# Designing a minibinder against a tetratricopeptide repeat protein

The target is a tetratricopeptide repeat protein from Candidatus Peregrinibacteria, possibly a single domain of it: MMAERAPQDVSATDVEIECLQEHLRAVYGDSERGGPVLARLGDALCQAGRLQEALGRYEAAAGHLRTTNQMHEHDDVLRRISEVRELLRKRQSTPGQTIEEGAE

The starting design is a 67-residue minibinder: SSKKRSSKALKRLQKRFPKKFKIIEKVLGSDISEKEFKEYLKSKGIPEKEYMPLIKLFSVVRSLLSA

Predicted structure:
Amino acid sequence: MMAERAPQDVSATDVEIECLQEHLRAVYGDSERGGPVLARLGDALCQAGRLQEALGRYEAAAGHLRTTNQMHEHDDVLRRISEVRELLRKRQSTPGQTIEEGAE
Amino acid sequence: SSKKRSSKALKRLQKRFPKKFKIIEKVLGSDISEKEFKEYLKSKGIPEKEYMPLIKLFSVVRSLLSA
């Protein structure tokens, strides 16, 4: 993640994350709509470098997509989960001081 | 209900991004494409670097209005 901009500057990815979080709240209880929104939120979080959060959103998306039989999107999300887990594994093996991983 | 949750979401987004919301609100009722939306932004003198944040907001707000 690059250094953040001044408080008044909001990146397109940050706007997208905030908007998708509101969209997700609005479709609460609607699994058919919620699955795709969670997947898009996972994508935006990945783009922002927030990989642990992205993984949680993808895992929730996969559950909804499977339950609602949206299998093309489900399979795409499973591939994304595998990719994010690999990125997290590589980040943990990077030399230097270990930062505690409290977000689980 | 879905309409009530969508209305609350729209109010929260308006509070979070008030300037961006003022720019897009005049065309939220219009059935325009992303390309047409970019032309609208250009006509309003919006710098190109601000297009993508506005496109992201516009897309989600239209989805909330469609619910």

The site lies mainly along a helical stretch of the target, from A12 to V27, and the residues flanking it. It mixes small or nonpolar side chains (A12, V15, C19, A26) with glutamates (E16, E18, E22) and a histidine (H23). All structures here are computed, and whether an edit strengthens, weakens or preserves binding is likewise predicted rather than measured.

From the starting binder's helix 1, R5 hydrogen-bonds to the backbone of target A26, A9 and L13 lie against E22, and R12 and R16 form salt bridges with E22 and E18. Binder F17, in the following loop, covers V15 and E18. From helix 4, M52 and P53 meet target A12, K56 pairs with E16, and L57, V60 and L64 line the surface formed by C19 and H23.

Each candidate is made from the baseline, the best design so far, and compared with it. All edits are to the binder.

## The central face around V15, C19 and E22

The L13F+V60T variant, modelled in complex with the target, is seemingly a weaker binder than the baseline. The larger F13 keeps leucine's contacts with target C19 and E22 and extends to E18. T60, a polar counterpart of valine, holds C19 but loses H23. The whole binder shifts, so that its F17 reaches target V10 while its R5 no longer lies against A26 and its L57 leaves C19. The new contacts apparently do not make up for the lost ones, though neither edit can be singled out.

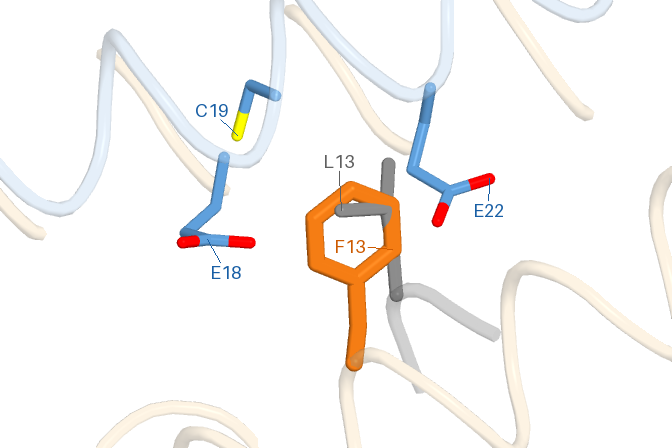
L13F beside target E18, C19 and E22, with the old side chain gray, the new one orange and the target's residues blue. In every panel, a dashed line is a polar contact in that particular model; a bond that most other predictions lack is treated as absent in the text.

What F17M+P53A produces is weaker predicted binding. M17 meets the same target residues as phenylalanine, V15 and E18, but a flexible chain may cover them less well than a flat ring. A53 lies against V15 where proline lay against A12, and the neighbouring binder residue M52 also loses A12. Either edit could be responsible.

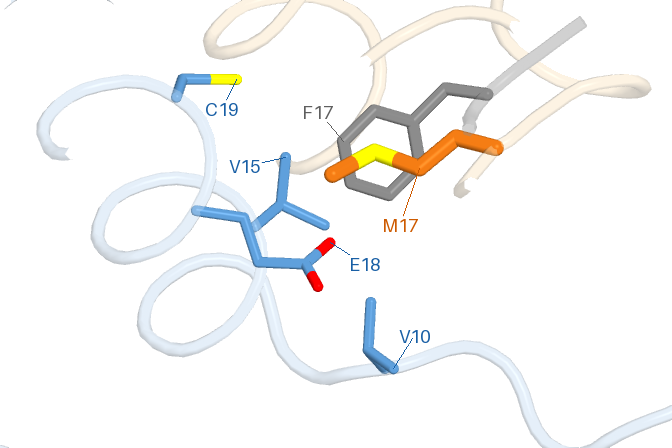
F17M with target V10, V15, E18 and C19.

With L57E, predicted binding falls far below the baseline, and the binder cannot be placed reliably on the target. Leucine rests against target C19 in the nonpolar middle of the interface. A glutamate there would probably have to shed water without gaining a charged partner, on a helix that is already acidic.

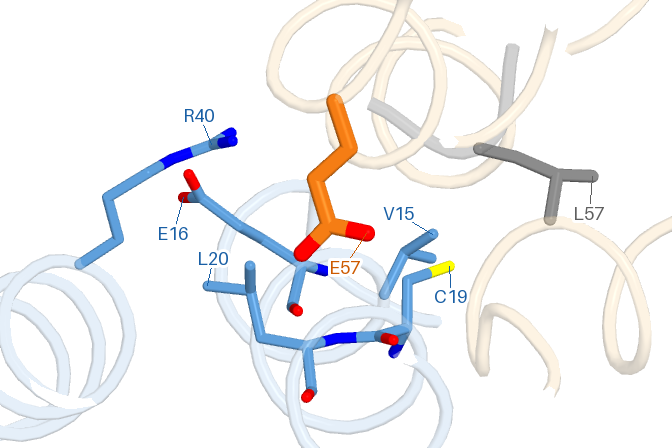
L57E, laid onto the earlier design's pose, with target V15, E16, C19, L20 and R40.

The A9V variant is predicted to be a much weaker binder, and its position on the target is uncertain. Alanine's methyl group sits directly against target E22. Valine branches close to the backbone, so it may hold the two helices apart, and it is also less favourable within a helix.

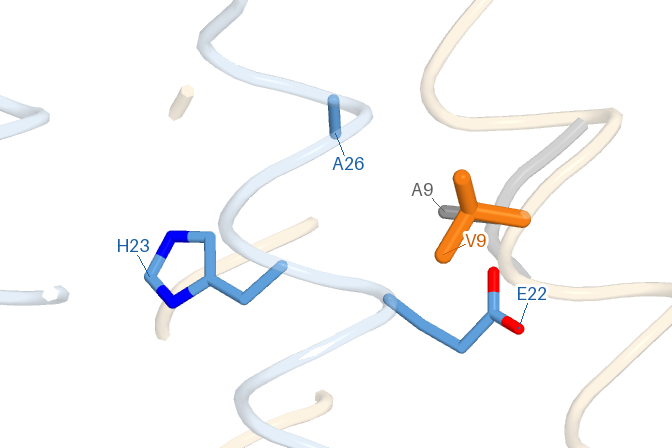
A9V with target E22, H23 and A26.

K56L+R62K brings much weaker predicted binding, again with no dependable model of the complex. Lysine 56 lies along target E16 and forms a salt bridge with it, whereas leucine would set an uncharged, branched group beside that carboxylate. Binder R62 has no persistent target contact, and lysine keeps its charge. Position 56 is therefore the likelier cause, although this pair does not isolate it.

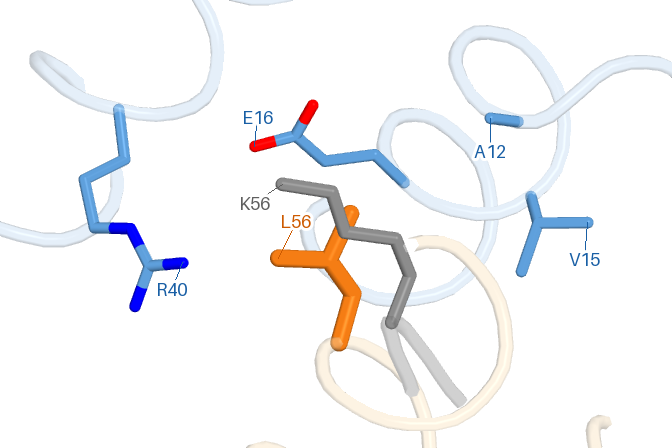
K56L with target A12, V15, E16 and R40.

For K20Q, predicted binding is sharply down, and no clear placement emerges. Binder K20, in helix 2, only grazes target V15, which does not explain so large an effect. Its positive charge may help near an acidic surface, or it may support the binder's own fold.

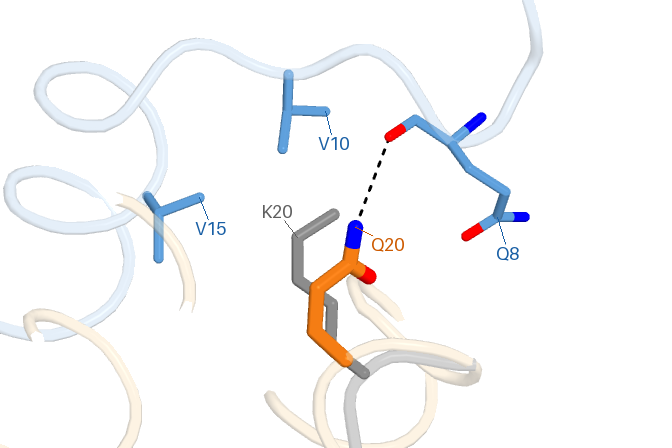
K20Q with target Q8, V10 and V15.

## The flanks near R33 and V15

The S2M variant is predicted to bind more tightly than the baseline. Serine, at the start of helix 1, scarcely reaches target R33, while methionine lies against both D30 and R33. Charged residues have hydrocarbon stems, and a long nonpolar side chain can rest on these, plausibly extending the interface at its edge. S2M is carried into the baseline.

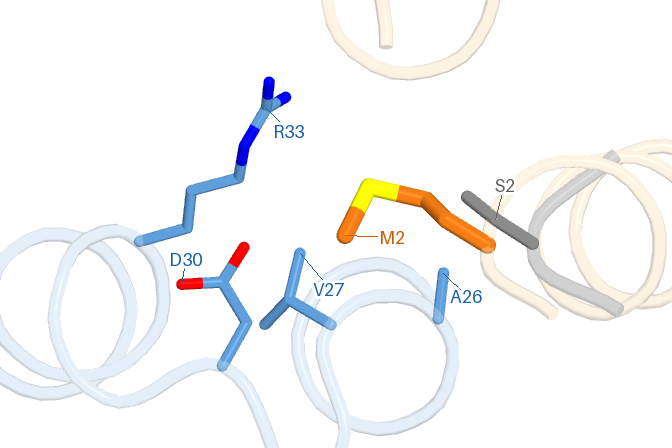
S2M with target A26, V27, D30 and R33.

M2I+K49Y leaves predicted binding about the same. I2 keeps the contacts with target D30 and R33. Y49 just brushes target P7, where lysine had no lasting contact, and binder R12 is no longer close to the like-charged target R25. Position 2 seems to accept another nonpolar shape, unless the two edits offset each other. The baseline keeps M2 and K49.

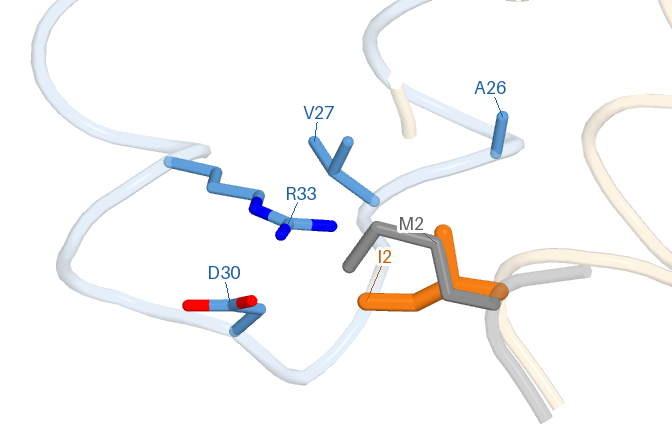
M2I with target A26, V27, D30 and R33.

With F17L+A67E, predicted binding is far below the baseline. E67, at the binder's C-terminus, forms a salt bridge with target R33, which alanine hardly reached. L17, however, only skims V15 and C19, giving up phenylalanine's firm contact with V15 and E18, and binder M52 loses A12. An exposed salt bridge may be poor compensation for that packing. Both candidates lacking F17 fare worse, which suggests that the ring matters, although each carries a second edit.

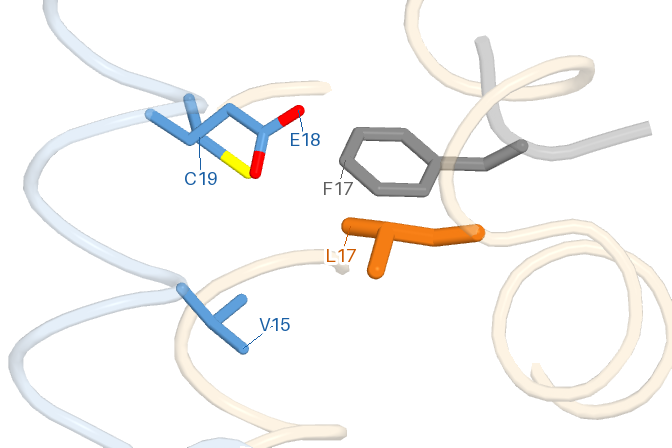
F17L with target V15, E18 and C19.

## Helix 4 against E16 and C19

The K56A variant, modelled with the target, is seemingly a stronger binder. In the baseline, lysine touches target A12 and E16 and pairs with the latter's charge. Alanine keeps only a packing contact with E16, while binder P53 gains contact with V15. The salt bridge is thus dispensable. A small, helix-favouring residue may let helix 4 settle more snugly against the target. K56A joins S2M in the baseline.

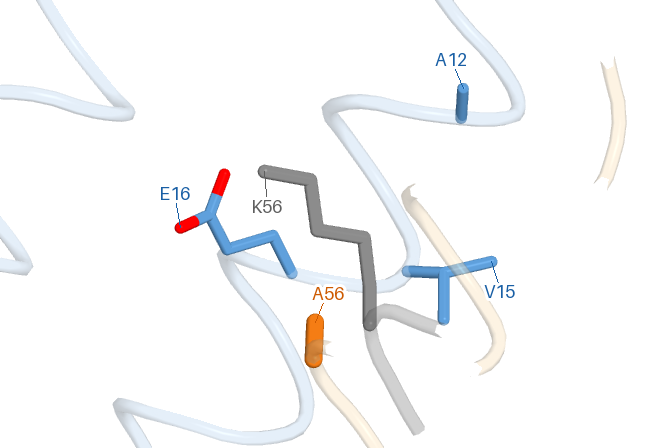
K56A with target A12, V15 and E16.

What V60M produces is much weaker predicted binding. Valine lies against target C19 and H23. Methionine keeps C19 but reaches to L20 instead of H23, and elsewhere binder A56 loses E16 and M2 loses D30. Losses so far apart suggest that the longer side chain disturbs the seating of the whole binder.

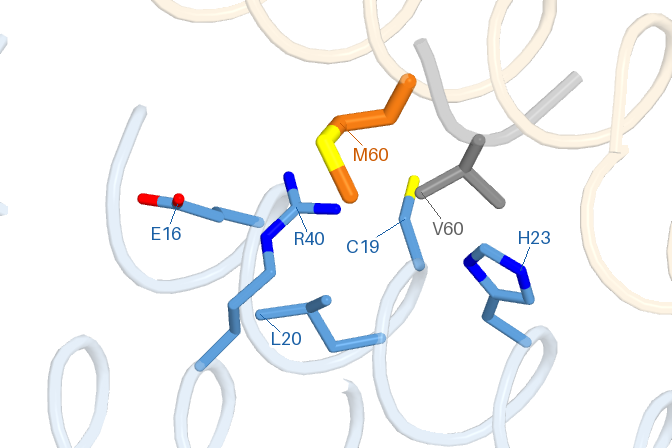
V60M with target E16, C19, L20, H23 and R40.

A56L sends predicted binding far down and leaves the binder without a well-defined position. Alanine's close contact with target E16 may leave little room for a branched group. Lysine is also large, but it is slender and flexible and can offer E16 a charge, which could explain why it is tolerated. This single edit supports the suspicion that leucine was the problem in K56L+R62K.

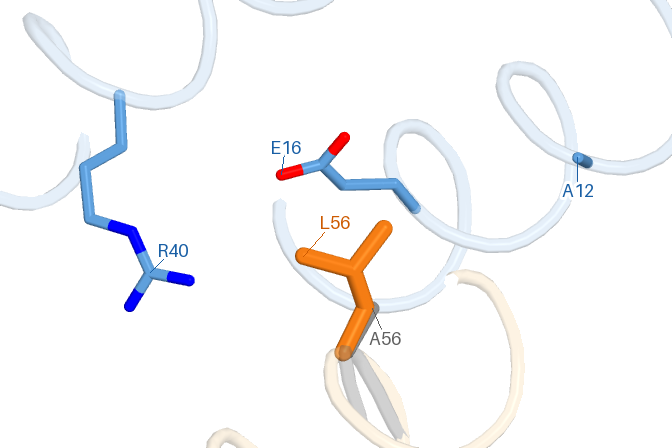
A56L, laid onto the earlier design's pose, with target A12, E16 and R40.

The R16K+A56I variant is also predicted to be a much weaker binder. K16 retains arginine's salt bridge with target E18 and adds one with E22. I56 touches A12 and V15 as well as E16. These added contacts do not account for the decline. Bulk at position 56 is a reasonable suspect given the leucine result, but R16K may contribute.

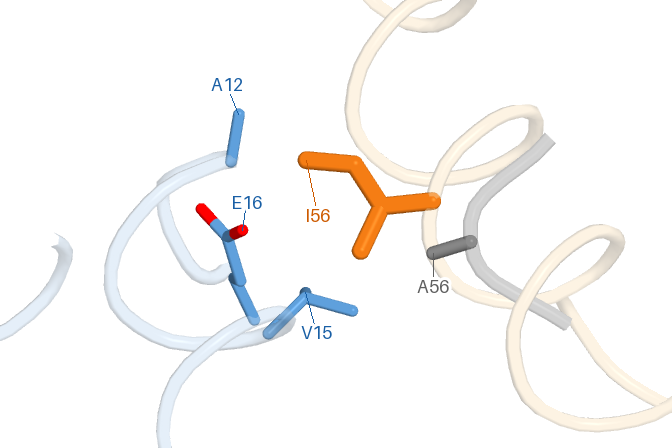
A56I with target A12, V15 and E16.

## The ends of the site and the H23 patch

M2Y yields essentially unaltered predicted binding. Tyrosine keeps target R33 and exchanges D30 for A26 and V27, while at the opposite end binder M52 loses A12. This edge appears to offer several resting places for a side chain larger than serine, with no clear preference among those tried. Methionine stays in the baseline.

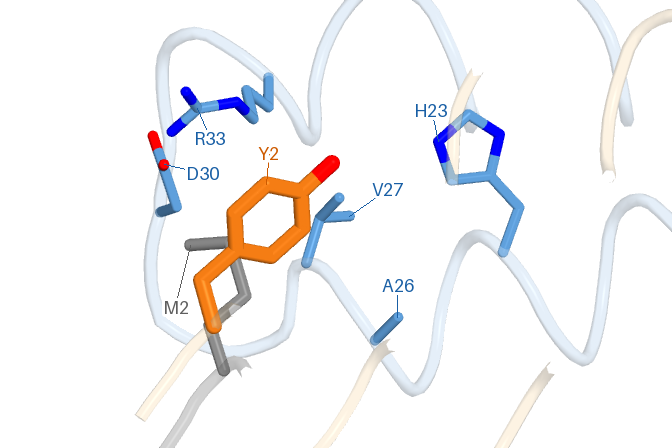
M2Y with target H23, A26, V27, D30 and R33.

With E50N+V60M, predicted binding is far below the baseline. Neither glutamate nor asparagine at position 50 makes a sustained target contact. M60 now keeps target H23 along with C19 and L20, yet binder A56 again loses E16, and M52 loses A12. Since V60M alone gives a similarly large drop, methionine is the probable cause, and its drawback seems to be crowding more than the loss of H23.

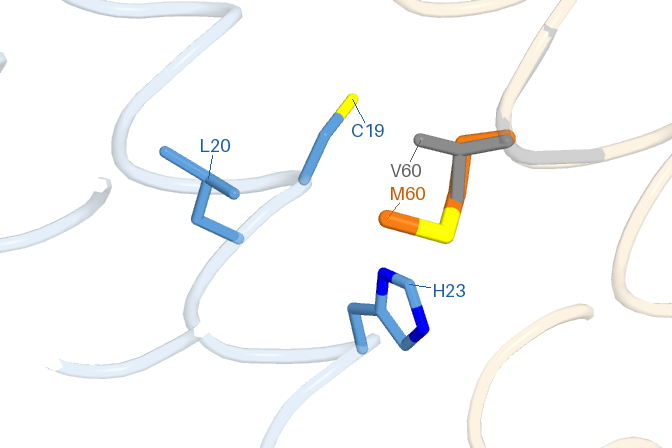
V60M, with the old binder laid onto the new pose, beside target C19, L20 and H23.

The M52Q+P53A variant is predicted to be a stronger binder than the baseline. Q52 preserves methionine's contact with target A12, and its amide adds a hydrogen bond to T13. A53 meets A12 and V15 just as proline does, while freeing the backbone from proline's ring constraint. The hydrogen bond is a plausible source of the gain, but the edits are not tested separately. P53A also appeared in a poorer candidate, alongside F17M, so its own effect remains open. Both edits are carried forward.

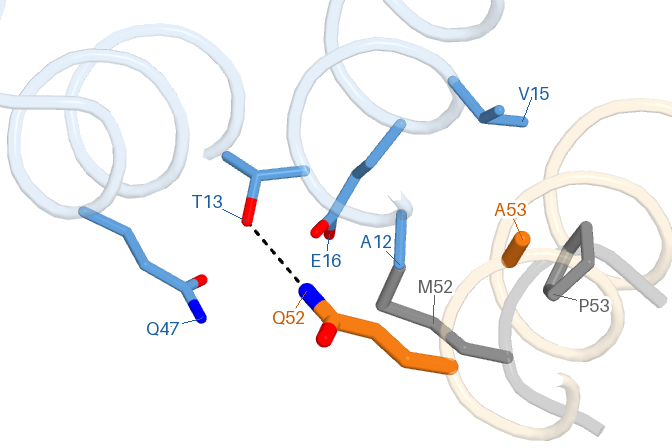
M52Q+P53A with target A12, T13, V15, E16 and Q47.

## The complete interface

The best design combines S2M+M52Q+P53A+K56A. It is predicted to bind far better than the starting design, and its interface is modelled with confidence.

Its sequence is: SMKKRSSKALKRLQKRFPKKFKIIEKVLGSDISEKEFKEYLKSKGIPEKEYQALIALFSVVRSLLSA

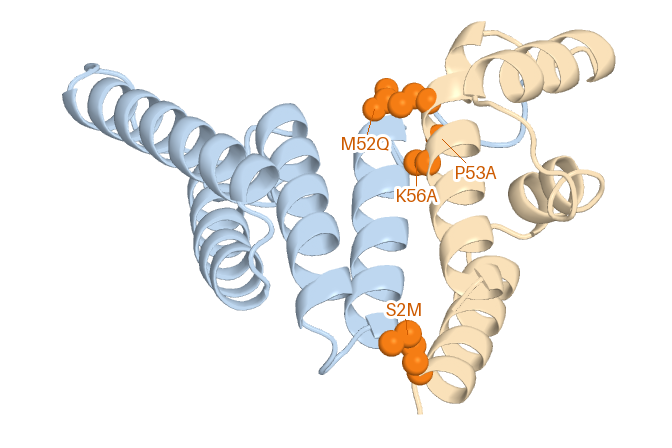
The whole final complex, with the target pale blue, the binder pale orange and the side chains that differ from the start shown as orange spheres.

The predictions favor a closely fitted nonpolar centre, with binder L13, L57, V60 and L64 covering target C19 and H23, and the ring of F17 over V15 and E18. They favor alanine at binder positions 9 and 56, facing target E22 and E16, and the retention of K20 beside V15. Around this centre, binder R12 and R16 pair with target E22 and E18, and R5 hydrogen-bonds to the backbone of A26 and Y28, although none of these arginines is tested alone.

The gains in predicted binding come from the small residue at 56 and from the ends of the site. Near target R33, binder position 2 suits a sizeable, largely nonpolar side chain such as methionine, with tyrosine and probably isoleucine serving about as well. Near target A12, T13 and V15, the predictions favor the hydrogen-bonding Q52 together with A53.

They argue against a negative charge at binder position 57, branched side chains at 9 and 56, a long side chain at 60 and glutamine at 20, and more tentatively against replacing F17. On this target, an extra contact or salt bridge appears to be worth little if it comes at the expense of the close fit in the centre.